# Nanobody mutations at the surface of a Thiothrix ketosteroid isomerase homolog

Target, a ketosteroid isomerase homolog from Thiothrix: MMNSIEQTLYETLHGWYEAIHLHDLQTAADMLTPDFRIVEHTEILDKAELLARLEDGMAYGTQTSELVDFNAQSQGDFAWATLRNCEVWTPNDAEPPMDLEFVETVIFQYLDGRWLIAHYHATNTNPLPPPDTEA

Starting nanobody: QVQLVESGGGLVQAGGSLRLSCAASGSIFSTSINGWYRQAPGKQRELVAAISPNGEIYYADSVKGRFTLSRDNAKNTVYLQMNSLKPEDTAVYYCNVFTFIHYWGQGTQVTVSS

Here is the predicted structure of the unmutated complex.
């Protein structure tokens, strides 16, 4: 069961994903601190760099996230969470969905009366396919 | 840095075949969605085919039955076999890796003459 602060942080992160998936990049940007950083595989991006990369992408089908095992702690105006993110991408309604799975660490900061996302780090955890061209 | 290098484009007669290759650097390849997009002059970039880490494959309706996407995880390479090519397949073809963001190659030109 999530407490009040944990529920608010969950909704903040989930809302951020929803804004990105609907390609509402202004809303997504407004949910980040000015000094935001993301660790994305082999890259570390600031806010402007992330938004440019998201803007460079185009809407292809529908995308949803399910955040599970969400656990958060807070101290003062800082909070941190760990979670699993199960994303589903459906390029076409008639096509099979494609799954991406992540484990994540997120740092939040309380600024101007609301919680914002300050740092985001995700590691992809999809099982490797059995070797198909592989024996 | 993730780098994607496409090869295999060129000029071909209608009805012919080409095989595109995309080699990826780094370990991101096998745990992401890999695919091909194309952009014809004056048109928007469109998704042609994609394969998930779990092996689900998408093809655009315009290429189903003619194009085959395959992946060699050991070589960090994805292939697009394009058969029965038509003039409307003429485009720049871009390799793509998709996780949270998209990673793009520089593109390879495919030109199909009538």

The target site included a hydrophobic pocket (Trp16, Tyr17, Ile20, Ile38, Leu50), a polar rim (Glu40, His41, Arg53) and a nonpolar patch (Trp89, Met98, Leu100). Numbering was sequential along each chain rather than by an antibody scheme, and every mutated residue belonged to the binder. All structures and outcomes were predicted by computation, so real binding may differ.

## CDR3 and the nonpolar patch

Trial 1 combined Tyr59Asn, at a CDR2 position without steady contacts, with Phe98Val in CDR3, where phenylalanine rested on target Trp89. The pair was predicted to be unfavorable for binding. Val98 still reached Trp89 but probably covered less of its ring, although neither mutation was tested alone.

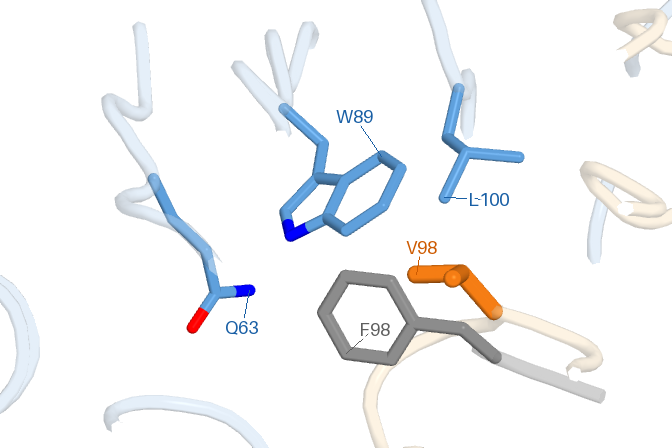
Phe98Val, with the old side chain gray, the new one orange, and target Gln63, Trp89 and Leu100 blue. Here and below, any dashes link polar atoms that lie close in one sampled model; the text follows the consensus of the predictions, so the two can differ.

Trial 2, Ile101Arg, replaced a CDR3 residue lying against target Glu40 and Arg53. Modelled binding was far worse than that of the starting design. No reliable pose emerged, perhaps because a long cation fitted poorly beside Arg53.

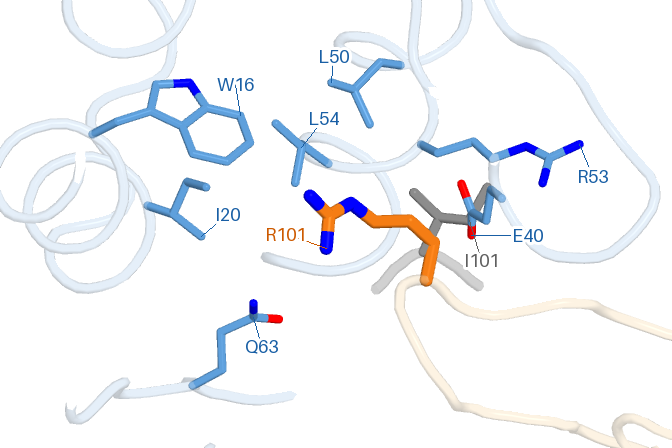
Ile101Arg with target Glu40, Leu50 and Arg53.

In trial 3, Thr99Tyr replaced a CDR3 residue that hydrogen-bonded to target Glu40 and touched His41. The predicted interaction became neither stronger nor weaker. Tyr99 lay against target Glu40, His41 and Asn124, and a new bond from the binder's Phe100 backbone to Glu40 may have offset the lost one.

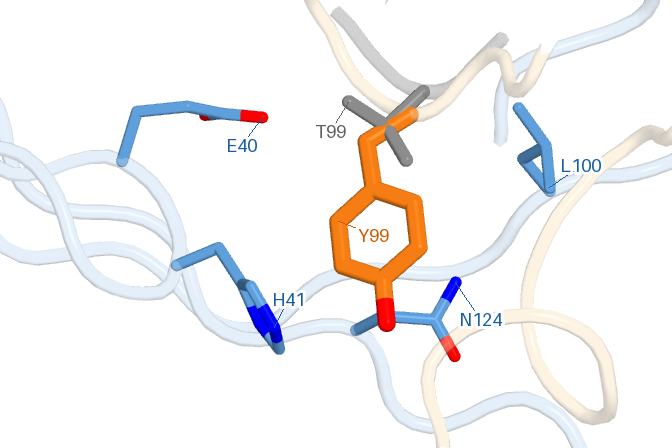
Thr99Tyr with target Glu40, His41 and Asn124.

Trial 4 combined Ile33Asn, Ile57Thr and Tyr58Phe. Ile33 in CDR1 covered the nonpolar patch, while in CDR2 Ile57 grazed target Pro96 and Met98, and Tyr58 met Glu95. Predicted recognition was much poorer, and the binder could not be placed confidently. A polar asparagine on the patch was one plausible cause.

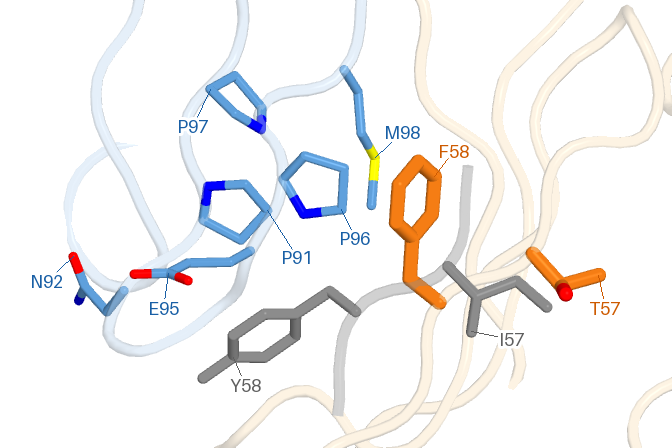
Tyr58Phe and Ile57Thr with target Glu95, Pro96 and Met98.

Trial 5, Phe98Trp, enlarged the ring facing target Trp89. It made little difference to computed binding. Trp98 kept that contact and reached target Gln63, but binder Leu47 left target Pro91, suggesting an even trade. The starting nanobody remained the best design so far.

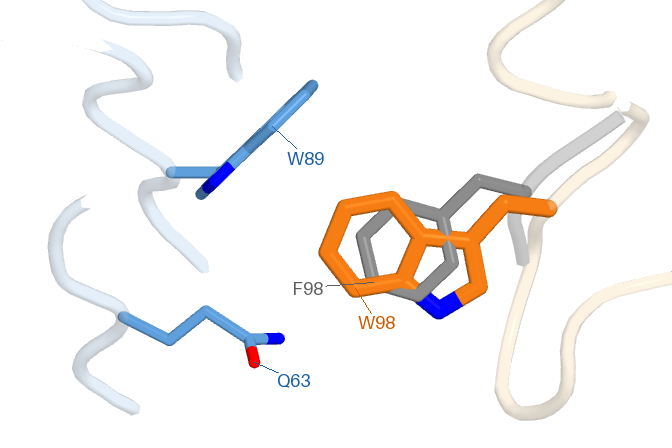
Phe98Trp with target Gln63 and Trp89.

## The pocket and its rim

Trial 6, Phe100Asp, replaced the CDR3 ring occupying the hydrophobic pocket. The variant was expected to gain affinity and became the best design so far. Asp100 gave up the ring's contacts, hydrogen-bonded to target Gln63 and touched target Phe102. That bond may have helped, but with packing lost and the target's acidic Glu87 nearby, the contacts did not fully explain the gain.

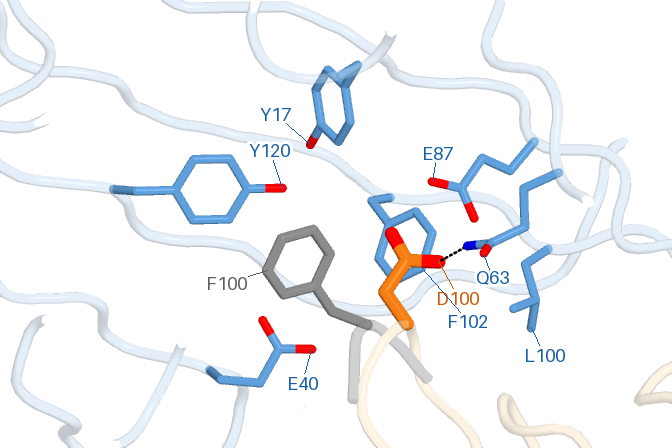
Phe100Asp with target Tyr17, Gln63, Glu87 and Phe102.

Trial 7 paired Ile33Leu, on the nonpolar patch, with Tyr103Arg in CDR3, where tyrosine only skimmed the rim. The pair was predicted to be strongly unfavorable. Leu33 kept the same partners, while Arg103 formed a salt bridge with target Glu43 but approached Arg53. Either charge repulsion or leucine's different shape could have been responsible.

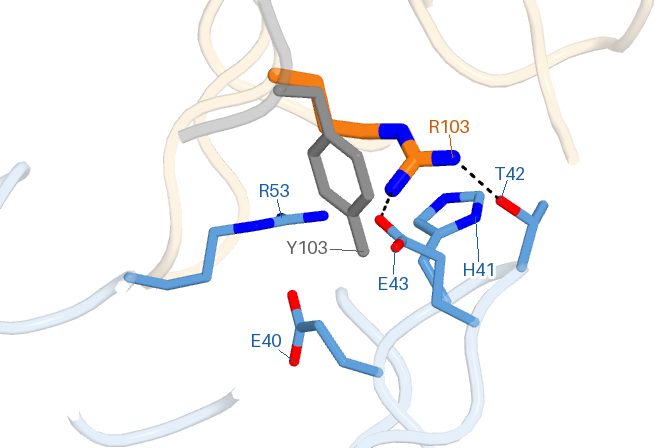
Tyr103Arg with target Glu40, Glu43 and Arg53.

In trial 8, Phe98Lys replaced a ring then touching target Trp89 and Leu100. Modelled binding was on par with the best design so far, and the mutation was not kept. Lys98 lay along Trp89, hydrogen-bonded to target Gln63 and paired with Glu87. The cost of partly burying a charge may have cancelled these additions.

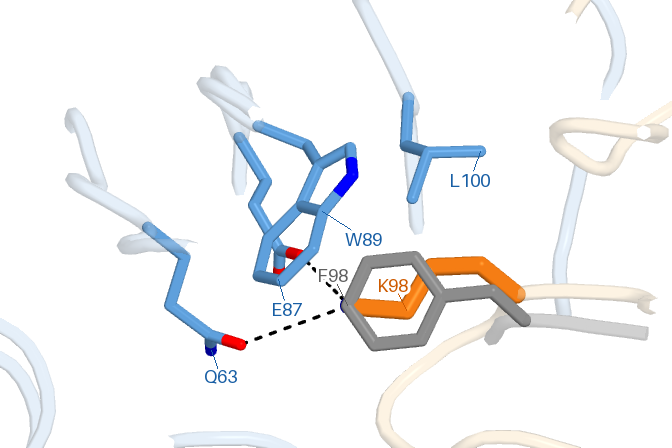
Phe98Lys with target Gln63, Glu87 and Trp89.

## CDR2 and the rim contacts

Trial 9 combined Glu56Lys and Thr99Ser. Glu56 in CDR2 touched target Pro96, while Thr99 engaged target Glu40 and His41. The predicted interaction became stronger, and both mutations were carried forward. Lys56 added a salt bridge to target Asp99 and a hydrogen bond to the Pro97 backbone, and Ser99 bonded to target His41 and Asn124. Better charge matching probably contributed, though the two effects were not separated.

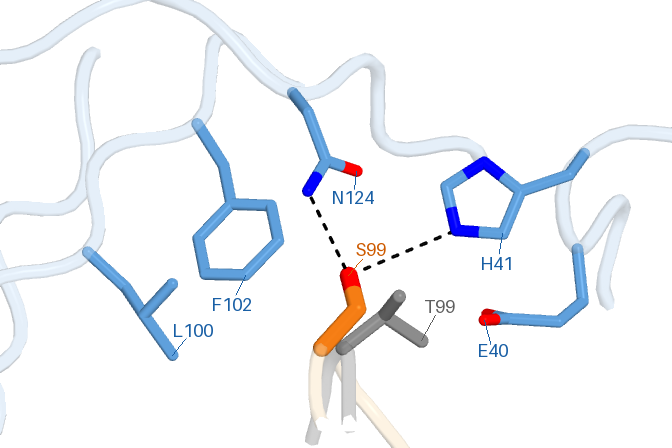
Thr99Ser with target Glu40, His41 and Asn124.

Trial 10, Asn54Asp, changed a CDR2 residue that brushed target Asp99 and Leu128 to Pro130. Predicted recognition was intact, but the mutation was not retained. Asp54 had no steady partner, consistent with a peripheral position.

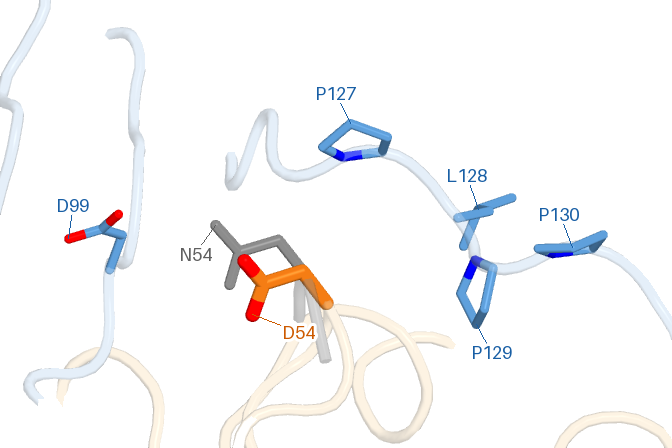
Asn54Asp with target Asp99, Leu128, Pro129 and Pro130.

Trial 11 combined Ser30Lys, Ser99Thr and Tyr103Ala. Ser30 in CDR1 grazed target Asn126, Ser99 bonded to target His41 and Asn124, and Tyr103 now bonded to target Glu40. The result was a large loss in computed binding. The pose shifted, Lys30 and Ala103 lacked steady contacts, and Thr99 scarcely reached His41. Losing several rim hydrogen bonds together was the likely cause.

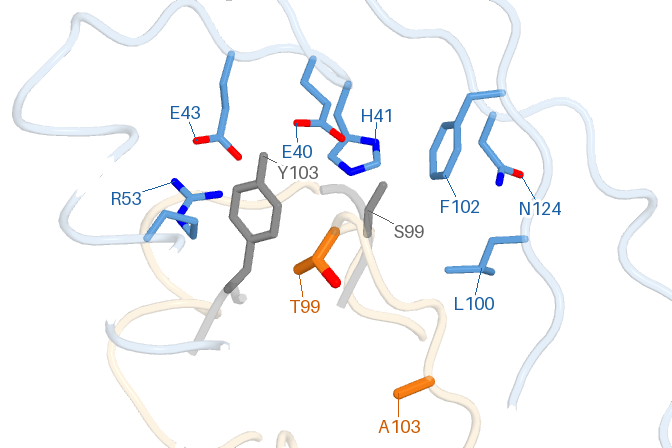
Ser99Thr and Tyr103Ala with target Glu40, His41 and Asn124.

In trial 12, Pro53Thr replaced a CDR2 proline seated against target Leu100 and Pro127. The variant was expected to lose much of its affinity. Thr53 made only glancing contact with target Asp99 and Pro130. Proline probably supplied both nonpolar packing and a suitable loop shape.

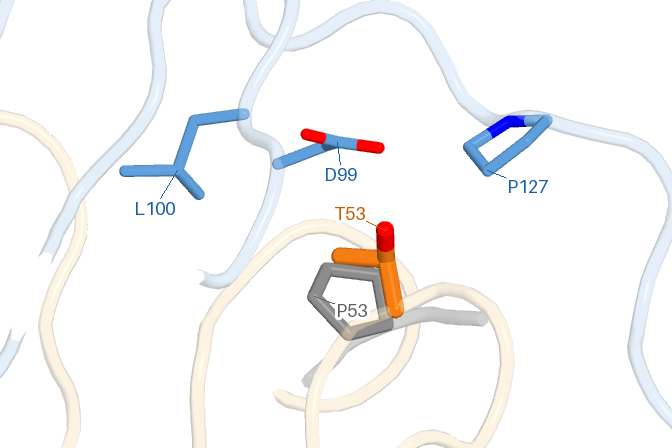
Pro53Thr with target Asp99, Leu100 and Pro127.

Trial 13 combined Pro53Asp, at that same proline, with Tyr58Phe and Tyr103Val. Tyr58 lay along the target's Pro91 to Ala94 loop and bonded to Asn92, while Tyr103 bonded to target Glu40. The set was predicted to be highly unfavorable and gave no dependable pose. Removing the proline and both hydrogen-bonding hydroxyls may have loosened several anchors at once.

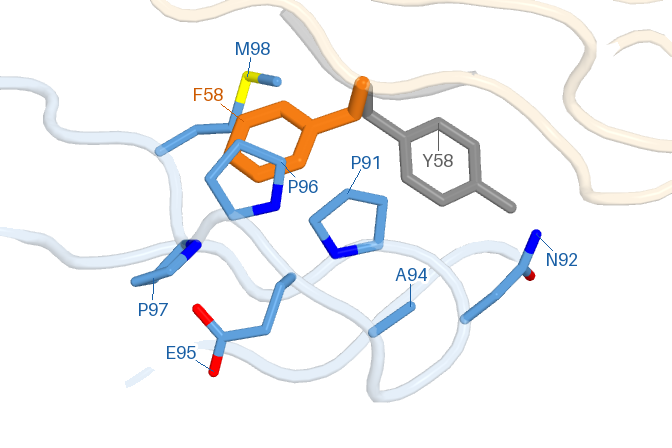
Tyr58Phe, laid onto the earlier design's pose, with target Pro91, Asn92 and Ala94.

## CDR3 and the flanking loops

Trial 14 combined Ile28Phe, Ile101Asn and His102Thr. Ile28 in CDR1 touched target His41, Ile101 met target Glu40 and Arg53, and His102 met target Gly57. Modelled binding was far worse than that of the best design so far. Phe28 kept its contact, Asn101 bonded to Glu40 while still touching Arg53, and Thr102 hardly reached the target. The new bond possibly could not replace isoleucine's nonpolar bulk, though no mutation was isolated.

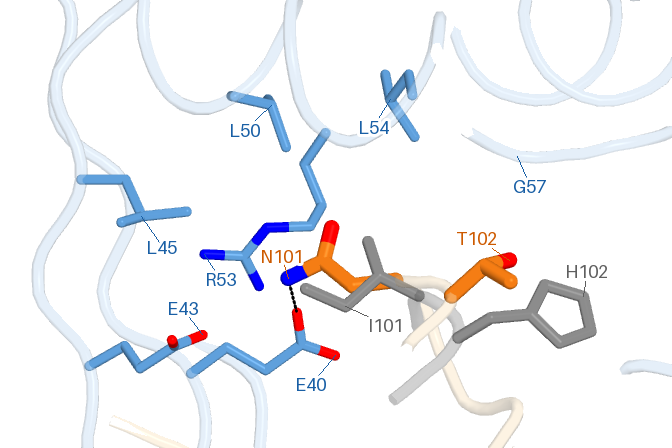
Ile101Asn and His102Thr with target Glu40, Arg53 and Gly57.

Trial 15 introduced Pro53Gly, Ser99Asn and Tyr103Phe, replacing the proline on target Leu100 and Pro127 and two hydroxyls bonded to the rim. The predicted interaction became much weaker. In a shifted pose, Gly53 was nearly out of contact, Asn99 touched target Phe102 and Asn124, and Phe103 touched target Glu43. A looser CDR2 and the missing hydrogen bonds were both plausible causes.

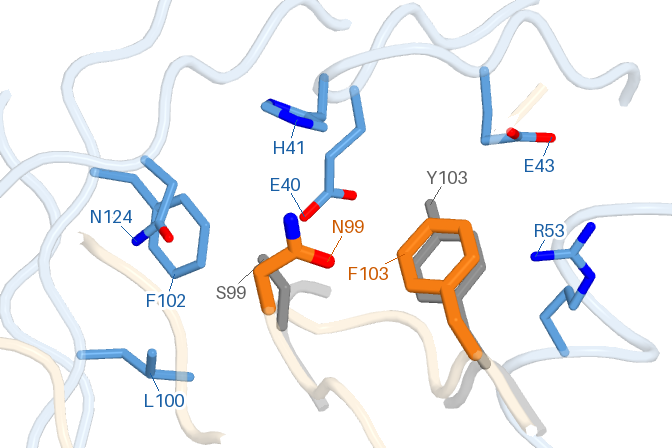
Ser99Asn and Tyr103Phe with target Glu40, Glu43, Phe102 and Asn124.

Trial 16 combined Ser30His and Ile57Arg, both at marginal contacts, with Phe98Pro, opposite target Trp89. Predicted recognition was far poorer, with no trustworthy pose. Proline may have distorted the base of CDR3, although the other mutations could have contributed.

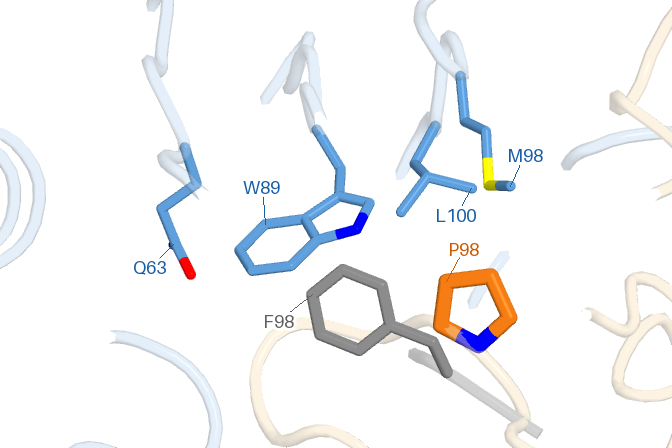
Phe98Pro with target Gln63, Trp89 and Leu100.

Trial 17 combined Ile33Met, Phe98Gly and Asp100Glu. Ile33 and Phe98 both leaned on target Trp89, and Asp100 sat against target Glu40 and Phe102. Computed binding suffered a large loss, and the binder's placement was uncertain. Poorer coverage of Trp89 and a longer acid near Glu40 were possible reasons.

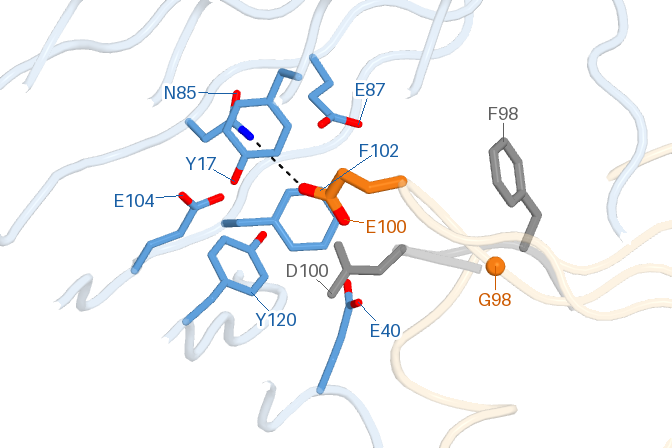
Asp100Glu and Phe98Gly with target Glu40, Glu87 and Phe102.

Trial 18 combined Phe98Lys, Asp100Phe and His102Pro. Phe98 touched target Trp89, Asp100 lay near the target's like-charged Glu40, and His102 met target Gly57. The variant was expected to gain affinity, and all three mutations were kept. Lys98 retained Trp89 and bonded to target Gln63, Phe100 refilled the pocket and bonded through its backbone to Glu40, and Pro102 lay against target Arg53 with a backbone hydrogen bond. Lysine had been neutral alone and Phe100 had earlier trailed aspartate, so the gain probably depended on Pro102 or on the combination.

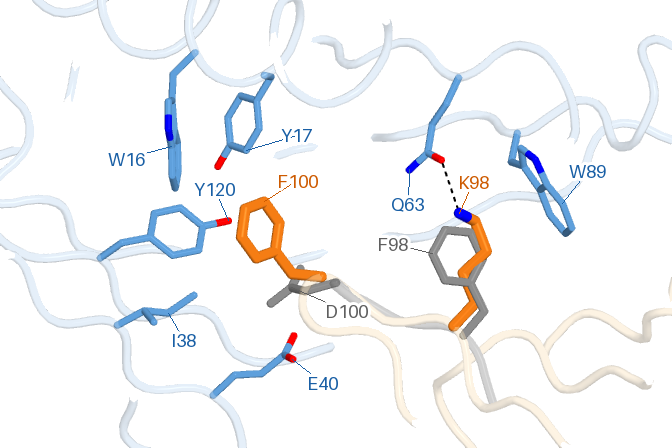
Asp100Phe and Phe98Lys with target Trp16, Tyr17, Glu40, Gln63 and Trp89.

## The whole interface

The best design overall came from trial 18 and was predicted to bind far better than the start, with a confidently modelled interface. It carried Glu56Lys, Phe98Lys, Thr99Ser and His102Pro, with position 100 restored to phenylalanine.

Final nanobody: QVQLVESGGGLVQAGGSLRLSCAASGSIFSTSINGWYRQAPGKQRELVAAISPNGKIYYADSVKGRFTLSRDNAKNTVYLQMNSLKPEDTAVYYCNVKSFIPYWGQGTQVTVSS

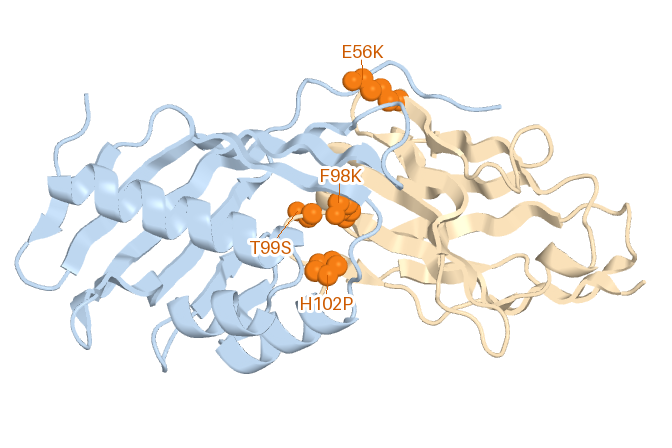
The final complex, with the target pale blue, the binder pale orange and the side chains that differ from the start as orange spheres.

The predictions favored a CDR3 that joined nonpolar packing with hydrogen bonds: binder Phe100 in the pocket, Ile101 and Pro102 against target Arg53, and the hydroxyls of Ser99 and Tyr103 on target Glu40. Position 100 depended on context, since aspartate was preferred in the starting loop. Position 98 accepted phenylalanine, tryptophan or lysine, all long enough to lie along target Trp89.

Outside CDR3, the favored design kept Ile33 on the nonpolar patch, Pro53 in CDR2 and Tyr58 bonded to target Asn92. Its Lys56 bonded to the target's Pro97 backbone, although the salt bridge to Asp99 did not persist. The clearest changes to avoid were arginine at binder position 101 and threonine at 53. From combined mutations only, the predictions also disfavored replacing Ile33 or Tyr103 and placing valine, glycine or proline at 98.